A binder for this site on a bacterial VOC domain-containing protein had to cover a surface of mixed chemistry. Small nonpolar residues and exposed backbone lay beside acidic side chains and an arginine. Nonpolar surface rewards close packing, whereas polar groups are costly to pull out of water unless they receive a partner.

Target sequence: MNRLDLVTLVVPDYDEALAFYVGVLGFVTCEDAPLGDGKRWVVVEPPDGGCGLLLARAANAAQRARVGDQTGGRVGFFLRTRDFAPEHARLTAAGVHFEEEPREEPYGTVAVFADPFGNRWDLIERDAP

Starting minibinder, 82 residues: MDYKKEFDKYEPNLSEEEIKKLEELIKTRLEKKGESKEQALKVHYLAMQYYLKKIKSGKATEADKKAFEQIVAMGKIALKLQ

All structures and effects described here came from computer modelling, and none was measured. Each mutant was made from the best design so far and compared with it, and only improvements were carried forward. Mutations always refer to the binder.

The first mutant combined Ala63Gly and Gln70His in helix 4. Ala63 had rested on target Gly95, while Gln70 had touched target Ala94 and hydrogen-bonded to Arg90 and the backbone of Gly23 and Val24. Predicted binding was improved, and both mutations were kept. Gly63 only grazed the target, His70 lay against Arg90 and Ala94, and binder Tyr51 gained contact with target Val24. The flat imidazole may have fitted well enough to offset the lost hydrogen bonds, though this pair alone could not assign credit.

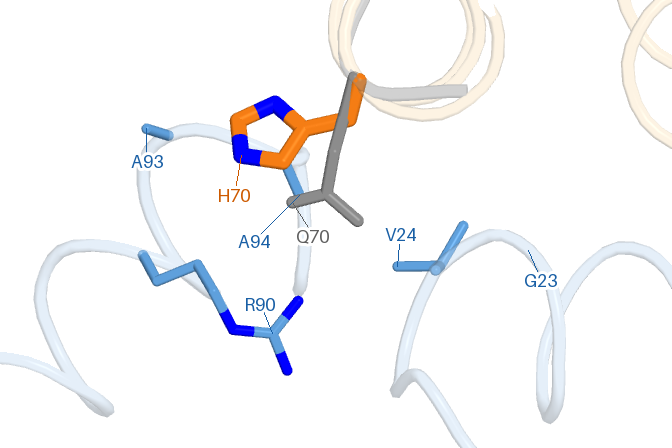
Gln70His is shown near target Gly23, Val24, Arg90 and Ala94, with the old side chain gray, the new one orange and target residues blue. Each close-up shows one of several predicted models, with close polar atoms joined by dashes; the text counts only contacts that most of the models share.

Leu22His and Leu25Met replaced helix 2 leucines, the first touching target Arg90 and the second Gly26 and Pro47. The pair was predicted to destabilize the complex severely. No reliable binding arrangement emerged, so lost leucine packing was only a possible cause, and neither mutation could be singled out.

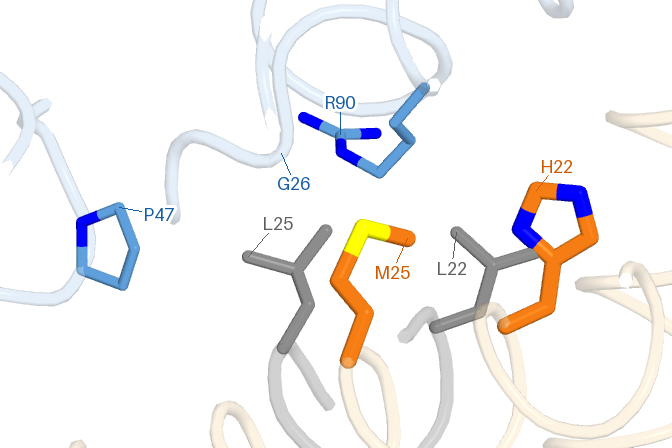
Leu22His and Leu25Met are shown with target Gly26, Pro47 and Arg90.

Tyr51Asn changed a helix 3 residue that had covered target Ala19 and Val24. Predicted binding was greatly reduced. Asn51 scarcely reached Ala19, although binder Lys21 gained contact with target Pro86. A short polar amide probably could not replace an aromatic ring over this nonpolar patch.

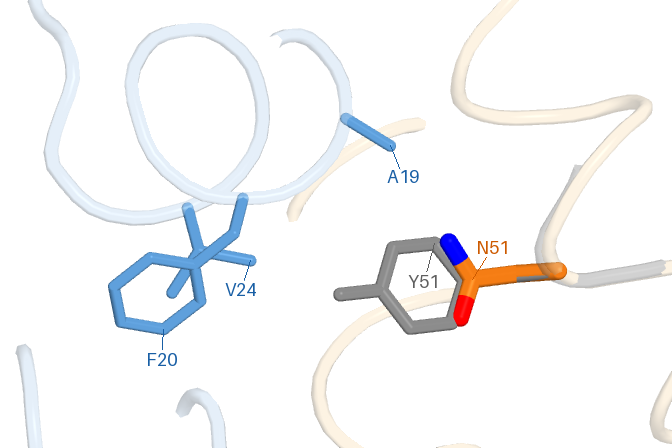
Tyr51Asn is shown with target Ala19, Phe20 and Val24.

Lys33Trp came with Tyr50Asp. Lys33 had formed a salt bridge with target Glu45 and lain along Val28 and Pro47, while Tyr50 had hydrogen-bonded to target Glu16 and touched Ala19. This mutant underperformed badly in silico. The binder docked differently, with Trp33 against target Pro12, Arg64 and Val67, and Asp50 just brushing Ala62. Losing the salt bridge or bringing an acid near Glu16 could each have disfavored the original placement.

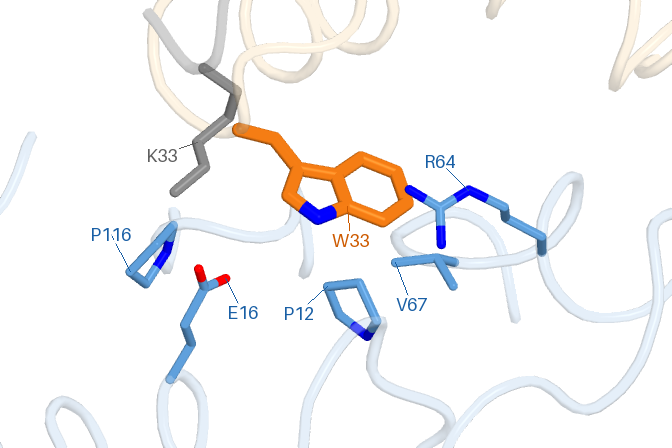
Lys33Trp is shown near target Pro12, Arg64 and Val67, with the old binder laid onto the new pose.

Next came Glu18Gln and Lys66Ala. Glu18 had only skimmed target Ala93, whereas Lys66 had stretched across Ala93, Ala94 and Gly95. Together they were predicted to strengthen binding, and both were retained. Gln18 remained peripheral, Ala66 touched only Ala94, and binder Lys21 picked up target Pro86. These contacts did not readily explain the gain.

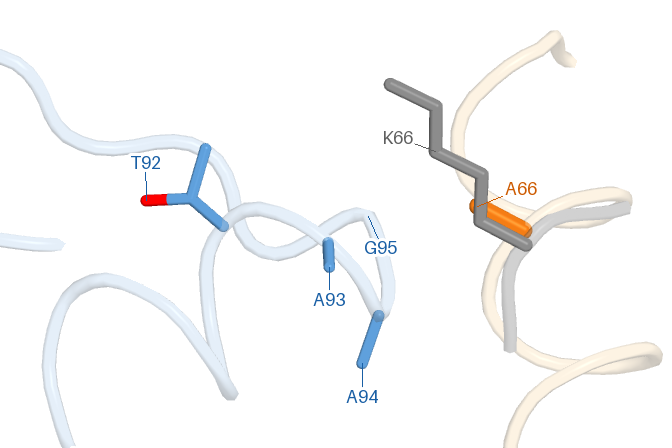
Lys66Ala is shown with target Ala93, Ala94 and Gly95.

Tyr50Val exchanged the helix 3 tyrosine that had hydrogen-bonded to target Glu16 and contacted Ala19. It was predicted to stabilize the complex and joined the best design so far. Val50 nestled against target Asp15, Glu16 and Ala19, and binder Ile71 gained contact with target Val24. The compact side chain may have allowed closer seating, worth more than a hydrogen bond that water could also supply.

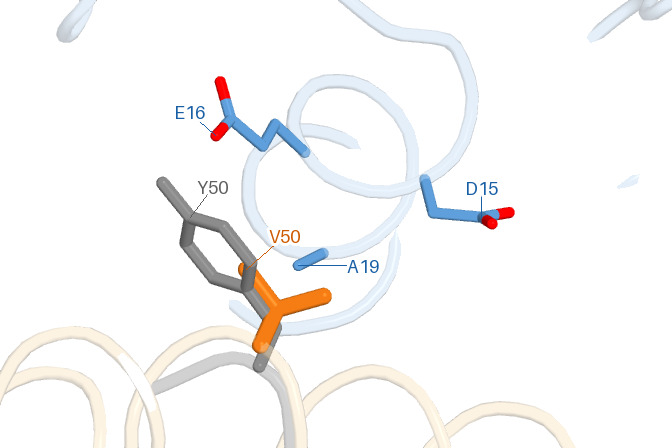
Tyr50Val is shown with target Asp15, Glu16 and Ala19.

Ala66Lys restored lysine where alanine had touched target Ala94. Predicted binding was essentially unchanged, so alanine stayed. Lys66 reached Gly95 as well as Ala94, to no evident benefit. This suggested that the earlier gain had owed something to Glu18Gln, or had depended on the surrounding sequence.

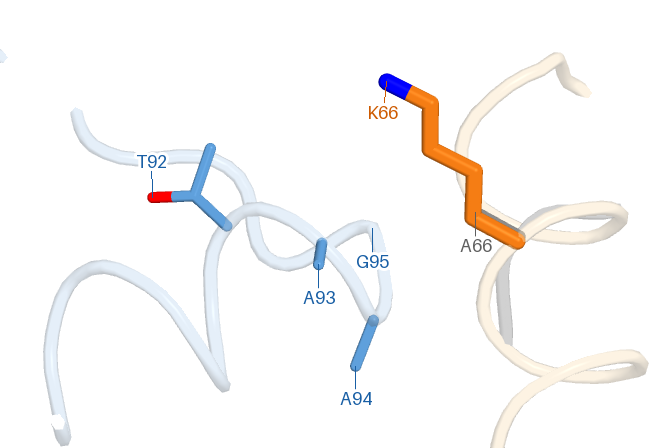
Ala66Lys is shown with target Ala93, Ala94 and Gly95.

Lys32Trp was paired with Ile71Lys. Lys32 had made only glancing contact with target Pro47 and Asp48, while Ile71 had sat on Gly23 and Val24. The mutations were predicted to impair binding drastically, and the binder could not be placed with confidence. Burying a charge at position 71 was a plausible cause, but the bulky tryptophan could also have contributed.

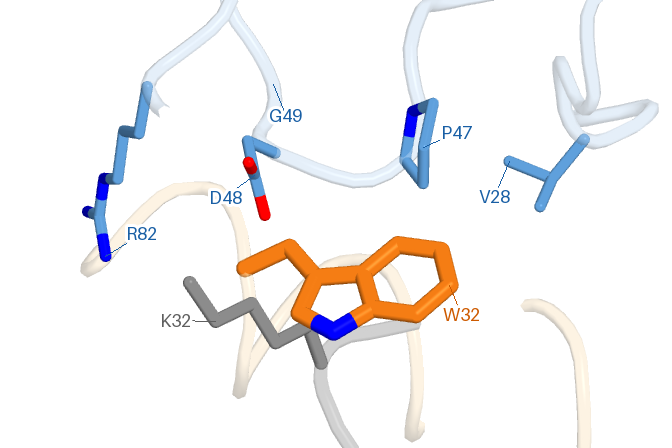
Lys32Trp is shown with target Pro47, Asp48 and Arg82.

Lys21Trp and Leu22Glu altered neighbors that had both leaned on target Arg90, with Lys21 also touching Pro86. The mutant performed about equally in silico and was set aside. Trp21 met target Ala89 and Arg90, and Glu22 formed a salt bridge with Arg90, but binder His70 lost a hydrogen bond it had by then formed to that arginine. One polar interaction may simply have replaced another.

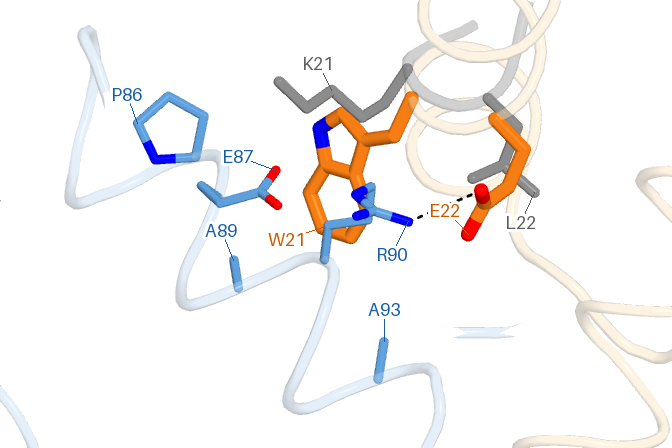
Lys21Trp and Leu22Glu are shown with target Pro86, Ala89 and Arg90.

Another mutant carried Lys4Glu and His70Arg. Lys4, in helix 1, had no lasting target contact, whereas His70 had hydrogen-bonded to target Arg90 and rested on Ala94. Predicted binding was sharply reduced, leaving no dependable model of the complex. Repulsion between the new arginine and Arg90 seemed the likelier cause, although it was not tested alone.

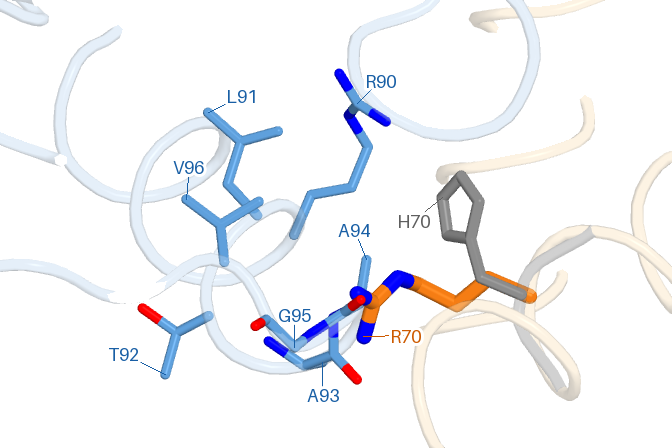
His70Arg is shown near target Arg90 and Ala94, with the mutant laid onto the earlier design's pose.

Gly63Ala returned a methyl group to a residue that had hardly reached target Ala94 and Gly95. It was predicted to leave binding much as it was, and glycine remained. Ala63 regained contact with Gly95. The indifference of this position pointed to Gln70His as the likely source of the first gain, illustrating how a reversion helps interpret a double mutant.

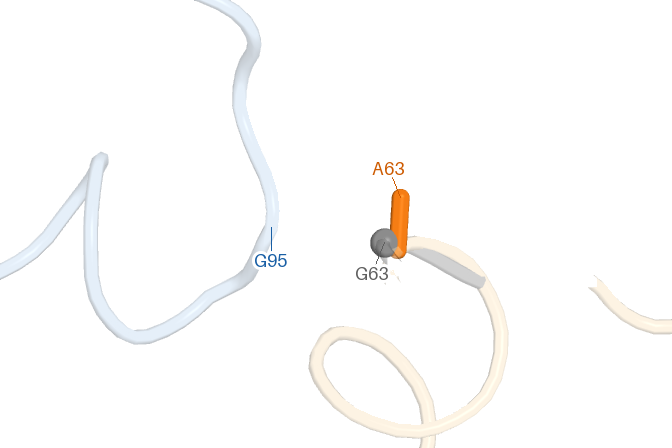
Gly63Ala is shown with target Gly95.

Lys21Glu and Leu25Arg followed. Lys21 had contacted target Pro86 and Arg90, and Leu25 had lain against Gly26 and Arg90. The combination was predicted to weaken binding. Glu21 kept only faint contacts, while Arg25 formed a salt bridge with target Glu87 but sat close to the positive Arg90. Repulsion and lost packing may have outweighed the new ion pair.

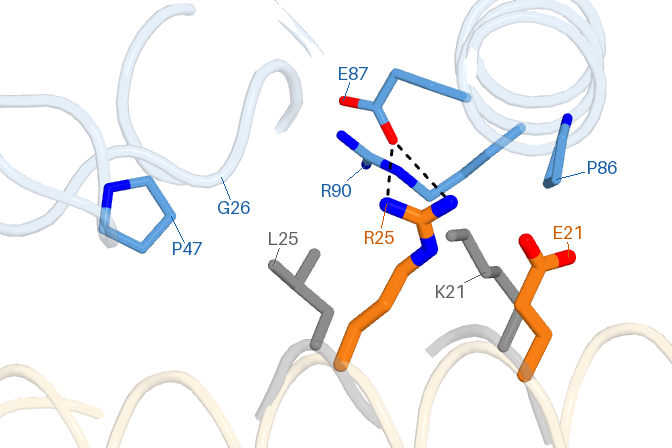
Lys21Glu and Leu25Arg are shown with target Pro86, Glu87 and Arg90.

Tyr51Asp put an acid in place of the ring resting on target Ala19. The mutant underperformed by a wide margin in silico. Asp51 made no persistent contact, and binder Ile71 lost its hold on target Val24. As with asparagine, a short polar group apparently left the nonpolar patch uncovered.

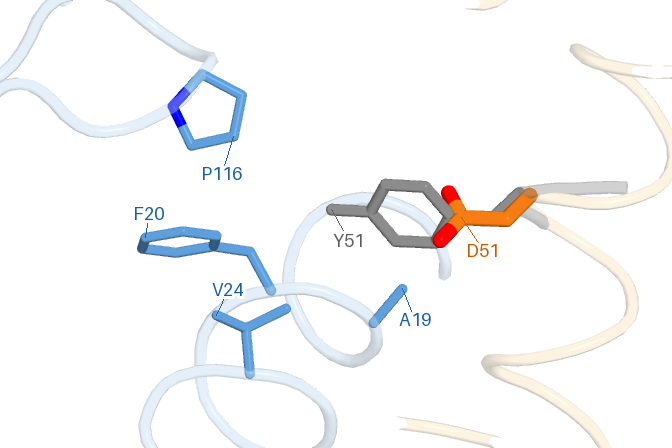
Tyr51Asp is shown with target Ala19, Phe20 and Val24.

Lys32Thr shortened a side chain at the fringe of target Pro47 and Asp48. Predicted binding held about level, so the mutation was not adopted. Thr32 was just as loosely engaged, and binder His70 gained a hydrogen bond to the backbone of target Val24. The lysine's charge appeared dispensable here.

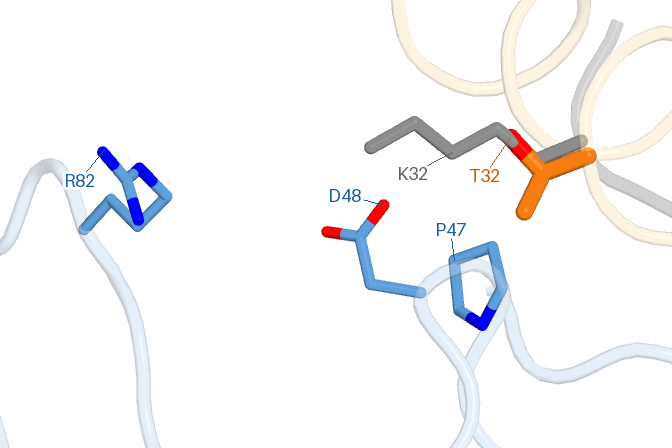
Lys32Thr is shown with target Pro47, Asp48 and Arg82.

Leu22Asn was combined with Gly63Ser. Leu22 had touched target Arg90, and Gly63 had grazed Ala94 and Gly95. The pair was predicted neither to strengthen nor to weaken binding appreciably, and was dropped. Asn22 largely let go of Arg90, Ser63 hydrogen-bonded to the Gly95 backbone, and binder Lys21 gained contact with target Glu87. Either both positions were tolerant or their effects cancelled.

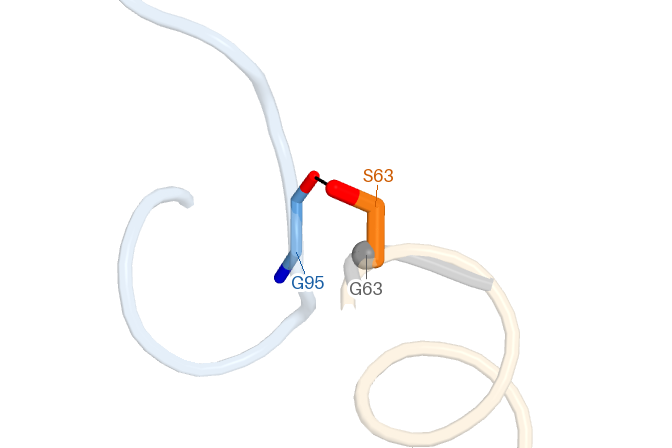
Gly63Ser is shown with target Gly95.

Lys32Phe and Ala47Leu introduced large nonpolar groups. Lys32 had skirted target Pro47 and Asp48, while Ala47 had sat against Ala19. The mutations were predicted to destabilize the complex greatly. The binder shifted to another pose, with Leu47 on target Ala19 and Phe20 and Phe32 lacking a stable partner. Since position 32 had tolerated threonine, crowding at position 47 was the likelier, though unproven, explanation.

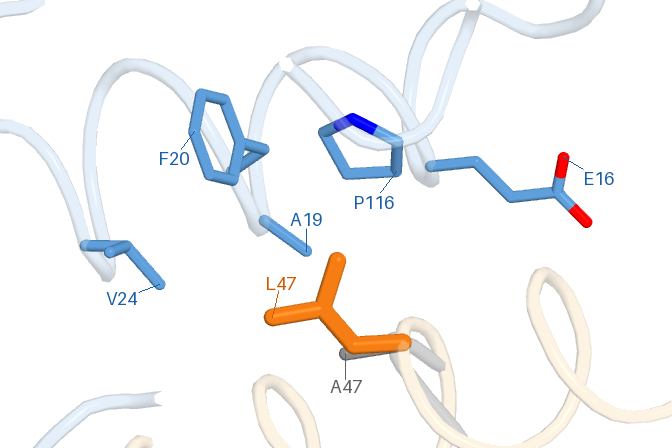
Ala47Leu is shown near target Ala19 and Phe20, with the old binder laid onto the new pose.

The best design overall carried Glu18Gln, Tyr50Val, Ala63Gly, Lys66Ala and Gln70His. It far outperformed the starting design in silico, and its interface was predicted with confidence.

Final sequence: MDYKKEFDKYEPNLSEEQIKKLEELIKTRLEKKGESKEQALKVHYLAMQVYLKKIKSGKATEGDKAAFEHIVAMGKIALKLQ

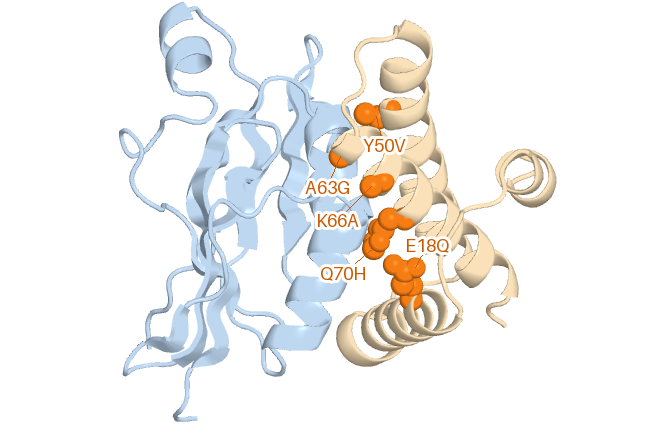
The whole final complex is shown with the target pale blue, the binder pale orange and the side chains that differ from the start as orange spheres.

The predictions favored closely fitted, largely nonpolar cover for the target helix bearing Ala19, Gly23 and Val24. On the binder, this meant an aromatic Tyr51 and a compact Val50, both supported by single mutations, and probably a small Ala47 and a hydrophobic Ile71. Around target Arg90 and Ala94, they favored histidine at binder position 70, accompanied by Leu25 and a backbone hydrogen bond from Ala67. Binder Lys33 retained its salt bridge to target Glu45, though its value was never isolated.

Binder positions 22, 32, 63 and 66 accepted some substitutions, but an added hydrogen bond or salt bridge did not by itself ensure better predicted binding. The predictions argued most clearly against short polar residues at position 51. With the caution due to paired mutations, they also argued against bulk at 47, tryptophan at 33, an acid at 50, and positive charge at 25, 70 or 71.